# Nanobody edits against a DUF6461 domain-containing protein

Target, a DUF6461 domain-containing protein from Streptosporangiaceae: MRSTYIGAVETAGWTVLIQLWAGSIALDRRLMHSLSQGSELVVVHRNLHATDYFIYVVDGEQITWFDQLCPQARSGSDPDRLVEDMREVGLDPDHDWSEPGIDATFPRSFALAKRITGLPFSRAMLDSRFLAAVIKVK

Starting nanobody, numbered sequentially along the chain: QVQLQESGGGLVQAGGSLRLSCAASAADFSKYRMGWYRQAPGKERAAAAAASPGGGTAAADSVKGRFTISRDNAKNTVYLQMNSLKPEDTAVYYCAAVYTDSFGNPYWGQGTQVTVSS

Computed backbone of the complex, before any changes:
């Protein structure tokens, strides 16, 4: 049972998609393009396959993305869009990572997502291994 | 395409040291975030240490101060120096590579066994 479970909840003007286990949304550029058309998409990816991406997409355009373990190595059409928010949550955008350690990157990535969406993420989500994608309701 | 090959695993007594190596066949090795992951029997694979493209490093709390990751971009190699080994460190250790300039599946090595005896 390595299949994908997708749960969807609409809250506060966003739809929260949760893909458990071996989530693959962060690797599907066409899906991210579709989901963000006319809207915004935030992806916080942590799964069994070592990909720990944070991705911000607006209207099909990948604004910024980075490996959560390496936040200073940003890519996208506007890689520095979230730099101030990253500083506020402790994902240091300017220096090679030594703090936070590996264990802290995932909670801080959800804190960054909260600054974009305004959504409070539960402790259970922060402690779980899953892909979370948050889509602004059009 | 990237291939990763780990070496340096083996049997060691508690308190001892090992150095793992991971040789990468990658055209653009310096653009990869490298990581060491481990999987103990019956447990999920977990990150132990990571090295950024720029040479920054971090480790999981469980190994901080004992394990040190390093990389040699000229040799396309990443290392894991493991000191003060404990029986709890017994696991298969995997090297992983994640490209930072575009999305993609991570690349994994085949793993090398580390066994720490009392």
């Amino acid at each position: 049972m390595r299949s994908t479970y997708i749960g969807a909840v609409e809250t506060a003007g966003w739809t929260v998609l949760i893909q458990l286990w071996a989530g693959s949304i962060a690797l599907d550029r066409r899906l991210m393009h579709s989901l963000s058309q006319g809207s915004e998409l935030v992806v916080v990816h942590r799964n069994l396959h070592a990909t720990d991406y944070f991705i911000y997409v607006v209207d099909g355009e990948q604004i910024t993305w980075f490996d959560q373990l390496c936040p200073q190595a940003r890519s996208g059409s506007d890689p520095d869009r979230l730099v101030e928010d990253m500083r506020e949550v402790g994902l240091d955008p300017d220096h090679d990572w030594s703090e936070p350690g590996i264990d802290a990157t995932f909670p801080r990535s959800f804190a960054l997502a909260k600054r974009i969406t305004g959504l409070p993420f539960s402790r259970a989500m922060l402690d779980s291994r899953f892909l979370a994608a948050v889509i602004k309701v059009k | 395409q990237v291939q990763l090959q780990e070496s340096g695993g083996g049997l060691v007594q508690a308190g001892g040291s090992l150095r793992l190596s991971c040789a990468a066949s990658a055209a653009d090795f310096s653009k990869y975030r490298m990581g060491w992951y481990r999987q103990a029997p019956g447990k999920e694979r977990a990150a132990a240490a990571a090295a950024s493209p720029g040479g920054g490093t971090a480790a999981a709390d469980s190994v901080k101060g004992r394990f040190t990751i390093s990389r040699d971009n000229a040799k396309n190699t990443v290392y894991l120096q493991m000191n003060s080994l404990k029986p709890e460190d017994t696991a298969v250790y995997y090297c992983a590579a994640v490209y930072t300039d575009s999305f993609g599946n991570p690349y994994w090595g085949q793993g090398t066994q580390v066994t720490v005896s009392s």

Every structure here is a model, and every binding effect is a prediction scored from such models, not a measurement.

## Thr57 to Asp with Val98 to Trp

Do Thr57 to Asp and Val98 to Trp, made together in the starting nanobody (the first working design), render the binder less effective at binding the target?

Result: Yes, the variant is predicted to be less effective, so the working design stays as it is. Thr57, in CDR2, shares a backbone-to-backbone hydrogen bond with the target's Trp97. Asp57 loses it and sits close to the target's Asp96, where two negative charges probably repel. In CDR3, Val98 packs on the target's Tyr53, whereas Trp98 packs on Ala50 and hydrogen-bonds to its backbone. Meanwhile, the binder's Arg33 loses its own hydrogen bond to that backbone, and Ser52 loses one to Asp96. The two edits are not tested apart.

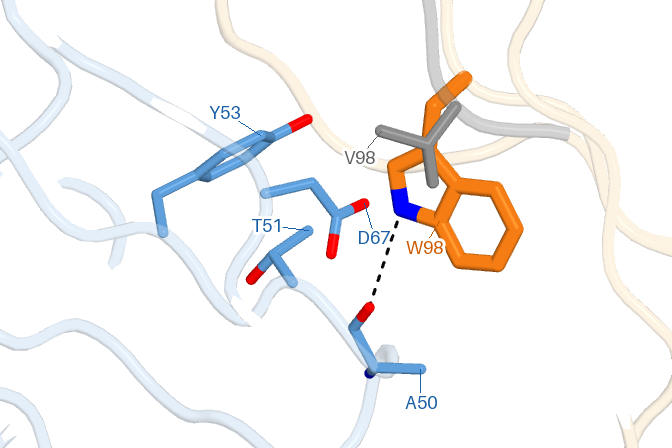
Val98 to Trp, with the old side chain in gray, the new one in orange and the target's Ala50, Thr51, Tyr53 and Asp67 in blue. Throughout, dashed lines are the polar contacts of just the one model drawn; a bond that most other predictions lack is treated as absent in the text.

## Pro106 to Leu

If we swap in the Pro106 to Leu variant, does the binder hold onto the target any differently?

Result: Not really; its predicted hold is about the same, and the working design is unchanged. Pro106, in CDR3, packs on the target's His49, Ala50 and Thr51. Leu106 keeps the last two but not His49. The binder's Tyr37 takes up His49 instead, packing on it and hydrogen-bonding to its backbone. Against that, Ser52 loses its hydrogen bond to Asp96, and Phe103 no longer packs on Arg29. The gains and losses may simply offset each other.

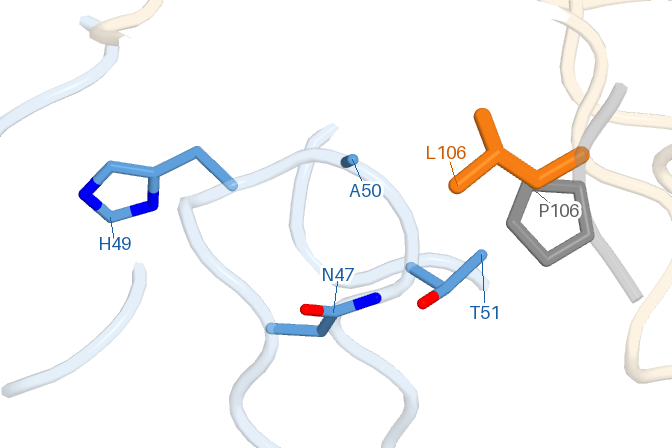
Pro106 to Leu beside the target's His49, Ala50 and Thr51.

## Phe103 to Gln with Gly104 to Glu

Evaluate the effect of Phe103 to Gln plus Gly104 to Glu on the affinity of the binder for the target.

Result: Predicted affinity increases, and both edits enter the working design. Phe103, in CDR3, packs on a broad patch of the target: Arg29, Met32, Tyr53, Ile55, Gln62 and Trp65. Gln103 still packs on Tyr53, Ile55 and Trp65, and adds hydrogen bonds to Arg29 and Gln62. A polar side chain probably suits those two polar neighbors better than an aromatic ring does. Next door, Glu104 keeps the backbone hydrogen bond to Tyr53 that Gly104 makes. The pair is tested only together, so the share of each edit is unknown.

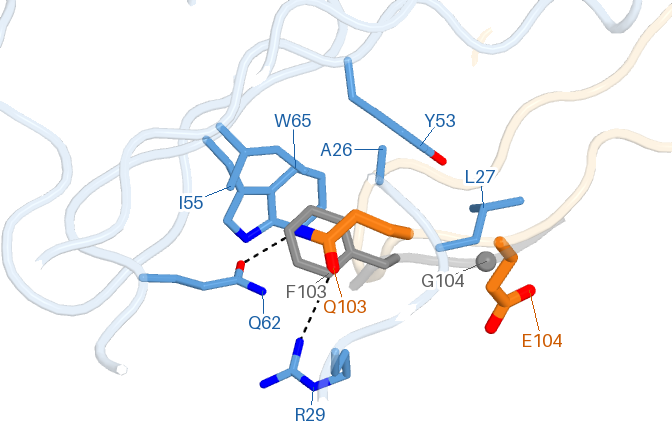
Phe103 to Gln and Gly104 to Glu, near the target's Arg29, Tyr53, Ile55, Gln62 and Trp65.

## Ala58 to Val with Asn105 to Asp

Do Ala58 to Val and Asn105 to Asp render the binder less effective at binding the target?

Result: Yes, it is predicted to be less effective, and neither edit is kept. Ala58, in CDR2, packs on the target's Trp97 and Gly101; Val58 keeps both and adds Ile102. In CDR3, Asn105 makes only slight contact with Leu27, and Asp105 makes equally slight contact with Ser24. Elsewhere, the binder's Glu44 stops packing on Arg129. These contacts do not clearly explain the drop, nor do they show which edit matters.

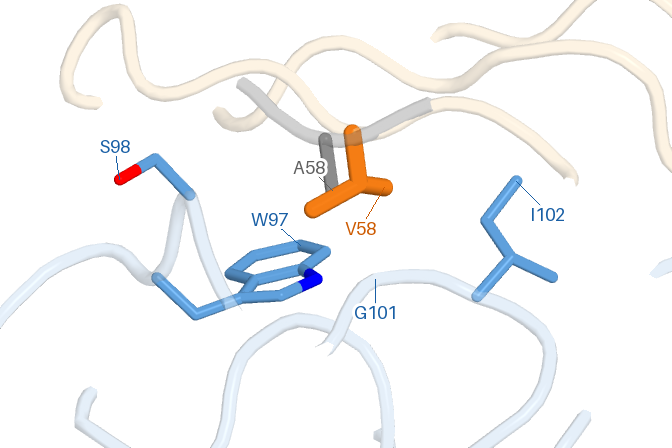
Ala58 to Val, with the target's Trp97, Ser98, Gly101 and Ile102.

## Gly54 to Ala with Pro106 to Val

If we swap in the Gly54 to Ala and Pro106 to Val variant, does the binder hold onto the target any differently?

Result: Yes, it is predicted to lose some hold, and the working design stands. Gly54, in CDR2, lightly meets the target's Asp96; Ala54 does the same and also grazes Gln72. The larger change is in CDR3, where Pro106 packs on His49, Ala50 and Thr51 but Val106 reaches only His49. That thinner packing may contribute, though the edits are not separated. Glu44 also loses its packing on Arg129.

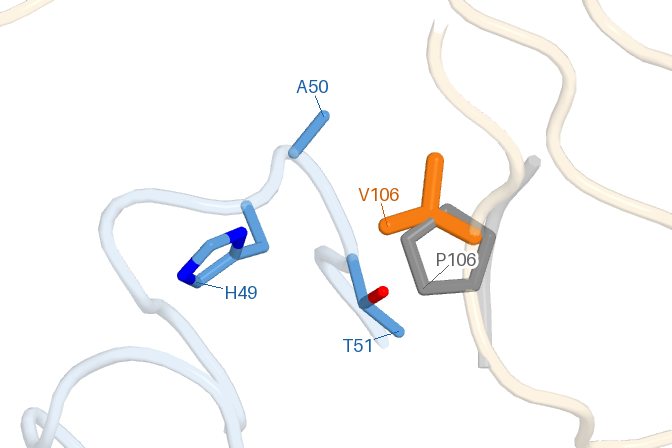
Pro106 to Val against the target's His49, Ala50 and Thr51.

## Gly54 to Lys

Evaluate the effect of Gly54 to Lys on the affinity of the binder for the target.

Result: No discernible effect on predicted affinity, so the edit is not carried forward. Lys54 has only light contact with the target's Asp96 and Gln72, much like a smaller residue here. Its positive charge could in principle attract Asp96, but the model shows no salt bridge, which may be why nothing is gained. Glu44 again stops packing on Arg129, this time without a predicted penalty, so that loss alone is a poor explanation for a weaker variant.

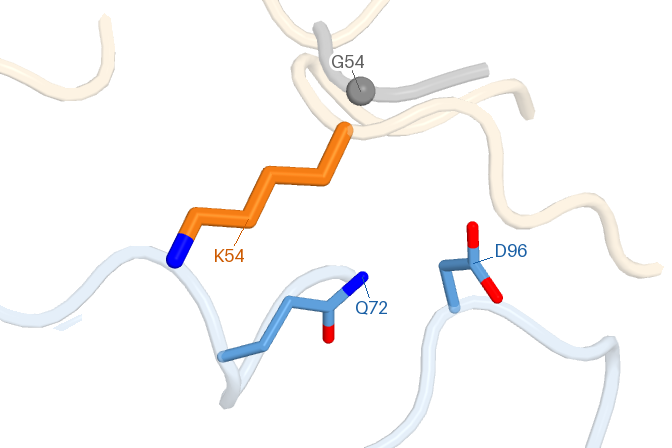
Gly54 to Lys, with the target's Gln72 and Asp96.

## Pro53 to Val with Asp101 to Val

Do Pro53 to Val and Asp101 to Val render the binder less effective at binding the target?

Result: No, the variant is predicted to be more effective, and both edits join the working design. Pro53, in CDR2, only grazes the target's Cys70, while Val53 packs on it; a hydrophobic side chain probably suits this spot. In CDR3, Asp101 lightly meets Trp65, and Val101 does so too while also reaching Ser75. The backbone of Gly55 gains a hydrogen bond to Asp96. The improvement belongs to the pair, since neither edit is tried alone.

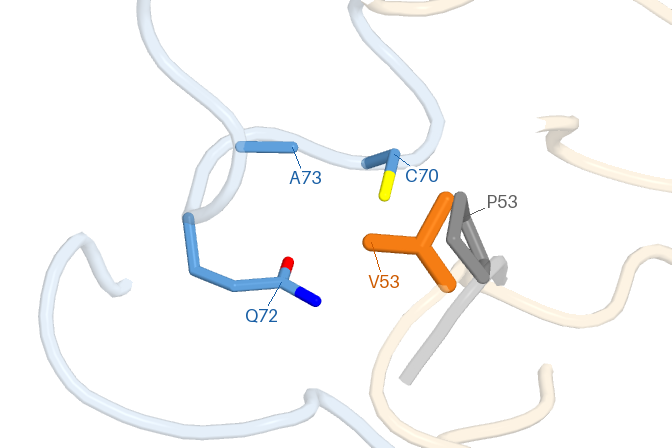
Pro53 to Val near the target's Cys70, Gln72 and Ala73.

## Gly55 to Glu with Thr57 to Val

If we swap in the Gly55 to Glu and Thr57 to Val variant, does the binder hold onto the target any differently?

Result: Not really; the predicted hold is about the same, and the working design is unchanged. Both positions are in CDR2. Glu55 keeps the hydrogen bond to the target's Asp96, which comes from the binder's backbone and so need not depend on the new side chain. Thr57 has slight contact with Trp97 and Ser98, and Val57 keeps only the contact with Ser98.

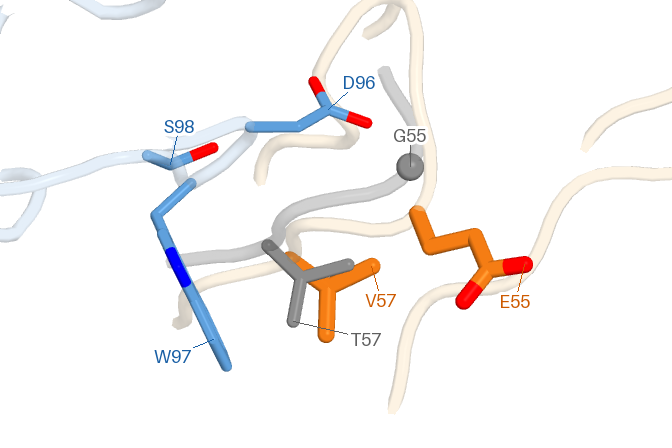
Gly55 to Glu and Thr57 to Val beside the target's Asp96, Trp97 and Ser98.

## Ala58 to Phe with Ala59 to Leu

Evaluate the effect of Ala58 to Phe plus Ala59 to Leu on the affinity of the binder for the target.

Result: No discernible effect on predicted affinity, and neither edit is kept. Phe58 packs on the target's Leu69, Trp97, Gly101 and Ile102, where Ala58 has only Trp97 and Gly101. Leu59 keeps the backbone-to-backbone hydrogen bond that Ala59 shares with Ile102. The binder's Thr100 also begins to pack on Cys70. The contacts do not explain why this extra packing brings no predicted gain.

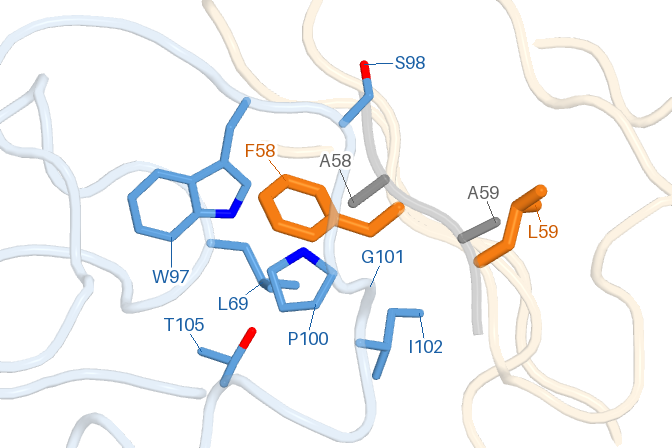
Ala58 to Phe and Ala59 to Leu, with the target's Leu69, Trp97, Gly101 and Ile102.

## Ser102 to Val

Does Ser102 to Val render the binder less effective at binding the target?

Result: No; it is predicted to be about equally effective, and Ser102 stays. This CDR3 residue makes light contact with the target's Arg29, Tyr53 and Trp65, and Val102 meets the same three just as lightly. Both side chains are small, which probably explains why little changes.

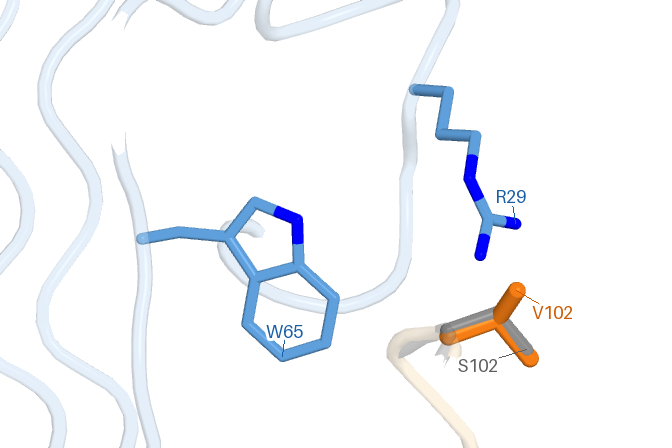
Ser102 to Val near the target's Arg29 and Trp65.

## Ala58 to Pro

If we swap in the Ala58 to Pro variant, does the binder hold onto the target any differently?

Result: Yes, it is predicted to hold on better, and Pro58 enters the working design. Pro58 keeps the packing on the target's Trp97 and Gly101 and adds Ser98 and Ile102. Thr57 gains a backbone hydrogen bond to Ser98, and Thr100 packs on Cys70. In exchange, Gly55 and Gly56 lose their backbone hydrogen bonds to Asp96. Added packing may help, but it cannot be the whole story, because the Val58 and Phe58 variants, each with a second edit, also add packing without a predicted gain.

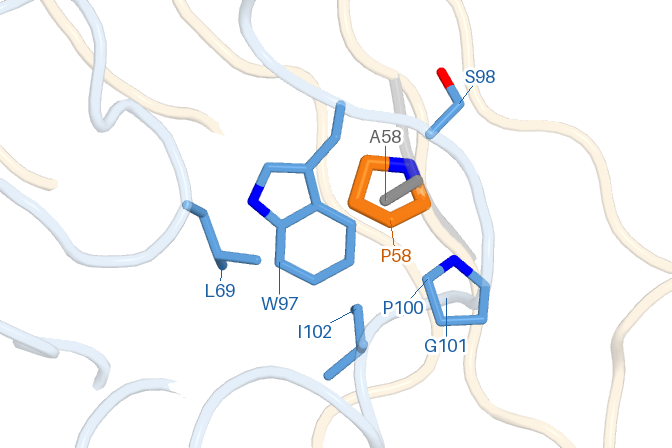
Ala58 to Pro against the target's Trp97, Ser98, Gly101 and Ile102.

## Ser52 to Asn

Evaluate the effect of Ser52 to Asn on the affinity of the binder for the target.

Result: Predicted affinity decreases, so Ser52 stays. This CDR2 residue packs on the target's Asp96 and hydrogen-bonds to it. Asn52 still packs there, and on Leu69 and Cys70 too, but its hydrogen bonds go to the backbones of Leu69 and Trp97. Gly55 regains its backbone bond to Asp96, while Arg33 loses packing on Asp67 and Thr100 loses packing on Cys70. The larger side chain may disturb these neighbors.

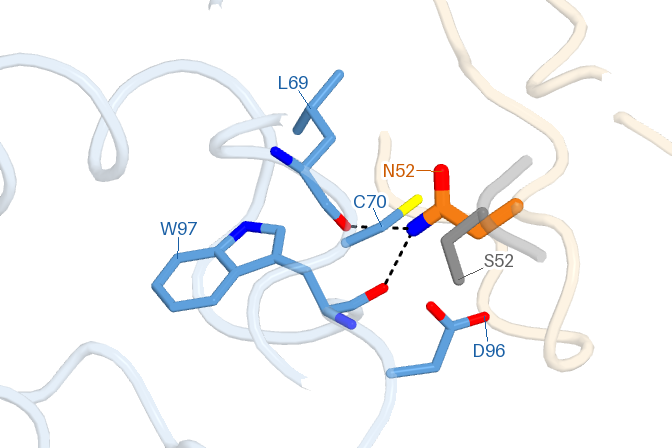
Ser52 to Asn, with the target's Leu69, Cys70, Asp96 and Trp97.

## Arg33 to His

Does Arg33 to His render the binder less effective at binding the target?

Result: Yes, it is predicted to be far less effective, and Arg33 stays. In CDR1, Arg33 forms salt bridges with the target's Asp52 and Asp67, hydrogen-bonds to the backbone of Ala50, and packs on Asp67, Leu69 and Cys70. For His33, the model gives no placement reliable enough to read contacts from. Histidine is smaller and mostly uncharged at neutral pH, so it is probably a poor stand-in between two acids.

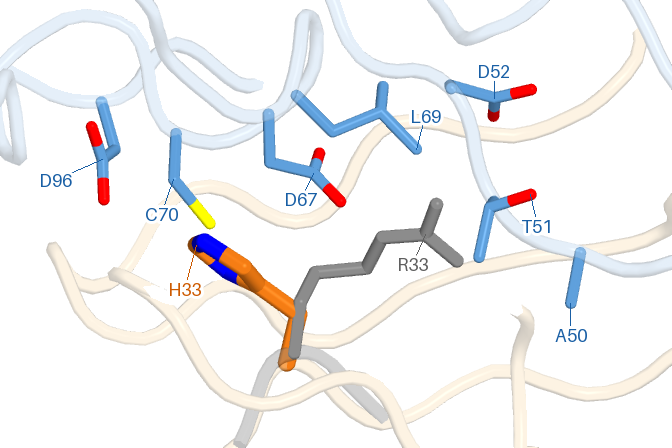
Arg33 to His, laid onto the earlier design's pose, near the target's Ala50, Asp52, Asp67, Leu69 and Cys70.

## Thr100 to Tyr with Pro106 to Thr

If we swap in the Thr100 to Tyr and Pro106 to Thr variant, does the binder hold onto the target any differently?

Result: Yes, it is predicted to lose much of its hold, and the working design is unchanged. Both edits are in CDR3. Thr100 packs on the target's Cys70, but Tyr100 packs on Ala73. Pro106 packs on His49, Ala50 and Thr51; Thr106 gives that up for a hydrogen bond to the backbone of His49. Packing also disappears between Arg33 and Asp67, Val53 and Cys70, and Val98 and Ala50. Tyrosine's bulk may be part of the problem, but the edits are not separated.

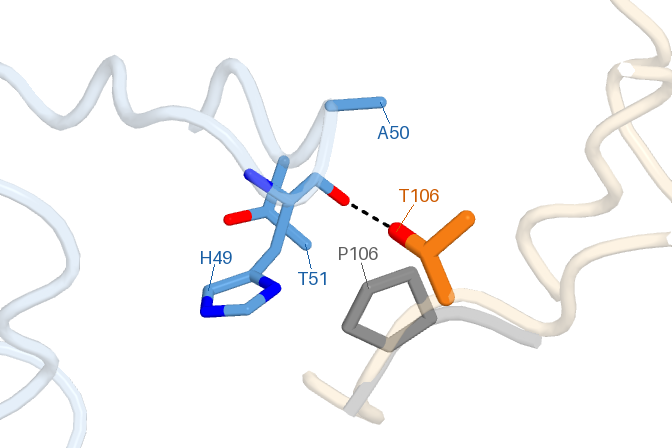
Pro106 to Thr beside the target's His49, Ala50 and Thr51.

## Arg33 to Asp with Val53 to Thr

Evaluate the effect of Arg33 to Asp plus Val53 to Thr on the affinity of the binder for the target.

Result: Predicted affinity decreases by a wide margin, and neither edit is kept. The working design has Arg33 bridging the target's Asp52 and Asp67, and Val53 packing on Cys70. Neither new residue can be placed with confidence, so there are no new contacts to compare. Asp33 would bring a negative charge to a site lined with acids, where repulsion is likely. What Thr53 adds to the loss is unknown.

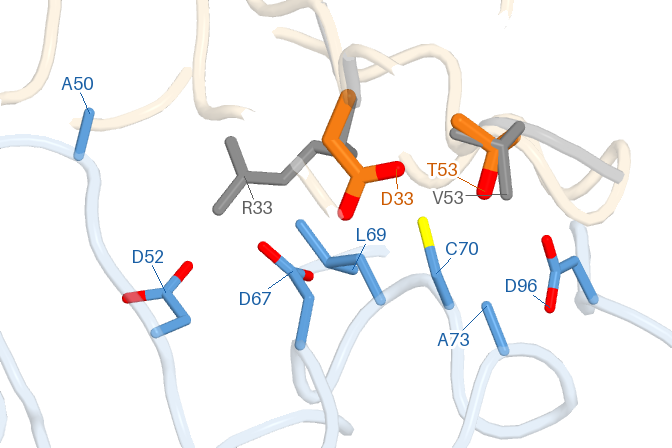
Arg33 to Asp and Val53 to Thr, laid onto the earlier design's pose, near the target's Asp52, Asp67 and Cys70.

## Ser102 to Phe

Does Ser102 to Phe render the binder less effective at binding the target?

Result: Yes, it is predicted to be far less effective, and Ser102 stays. In the working design, the backbone of Ser102 hydrogen-bonds to the target's Tyr53. Phe102 loses that bond and only grazes Trp65. Its neighbor Gln103 also gives up its packing on Tyr53, Ile55 and Trp65. Phenylalanine is probably too large here, a reading that fits the small Val102 being tolerated earlier.

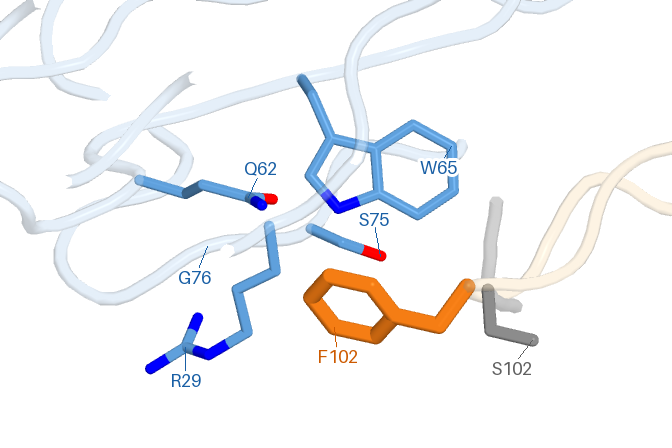
Ser102 to Phe, with the target's Arg29, Gln62, Trp65 and Ser75.

## Ala50 to Val

If we swap in the variant with the binder's own Ala50 changed to Val, does the binder hold onto the target any differently?

Result: Not really; its predicted hold is about the same, and the edit is not carried forward. This CDR2 residue lightly meets the target's Leu69 and Ile102, and the larger Val50 packs on both. At the same time, Arg33 loses packing on Asp67 and Ser52 loses its hydrogen bond to Asp96. The added hydrophobic contact may be offset by those losses.

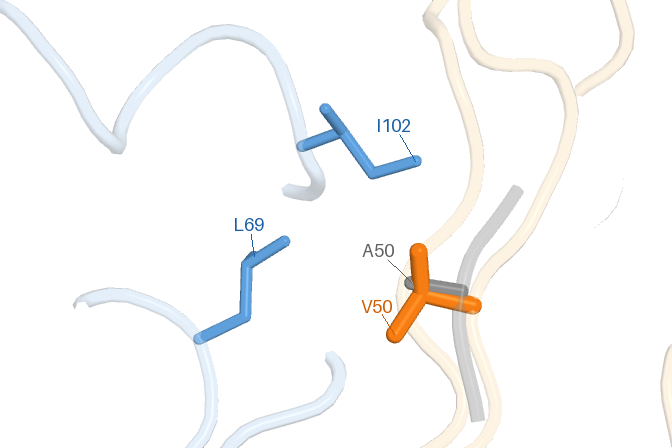
The binder's Ala50 to Val near the target's Leu69 and Ile102.

## The final design

The best design carries Pro53 to Val, Ala58 to Pro, Asp101 to Val, Phe103 to Gln and Gly104 to Glu. It is predicted to bind far better than the starting nanobody.

Final sequence: QVQLQESGGGLVQAGGSLRLSCAASAADFSKYRMGWYRQAPGKERAAAAAASVGGGTPAADSVKGRFTISRDNAKNTVYLQMNSLKPEDTAVYYCAAVYTVSQENPYWGQGTQVTVSS

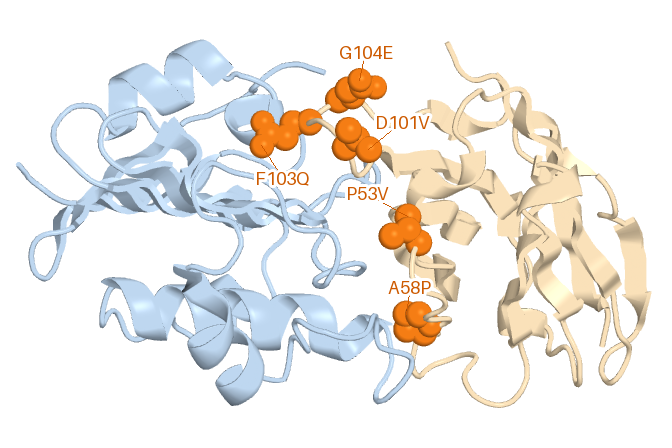
The whole final complex, with the target in pale blue, the binder in pale orange and the side chains that differ from the start as orange spheres.

## What this target wants from a binder

The predictions favor a positive charge at position 33, facing the target's Asp52 and Asp67. Arg33 is the clearest anchor: His alone is predicted to be far worse, and so is Asp, though that came with a second edit.

In CDR2, they favor Pro at 58, against Trp97, Ser98, Gly101 and Ile102; extra bulk from Val or Phe brought no gain, though each had a partner edit. Ser suits position 52, beside Asp96, better than Asn. A hydrophobic Val at 53, over Cys70, looks useful, but it was credited only together with Val101. An acid at 57, near Asp96, is best avoided, with the caution that Asp57 was tested alongside Trp98.

In CDR3, they favor a polar Gln at 103, which can hydrogen-bond to Gln62 while packing on Tyr53, Ile55 and Trp65; its benefit is shared with Glu104. Position 102 should stay small, since Ser and Val fare alike and Phe is far worse. At 106, Pro packs well on His49, Ala50 and Thr51. Leu is an even trade, while Val and Thr appear only in weaker variants that carry other edits.

The broader lesson is that more contact is not automatically better. Phe58 and Val50 both add packing with no predicted gain, so it pays to check what a new side chain costs its neighbors.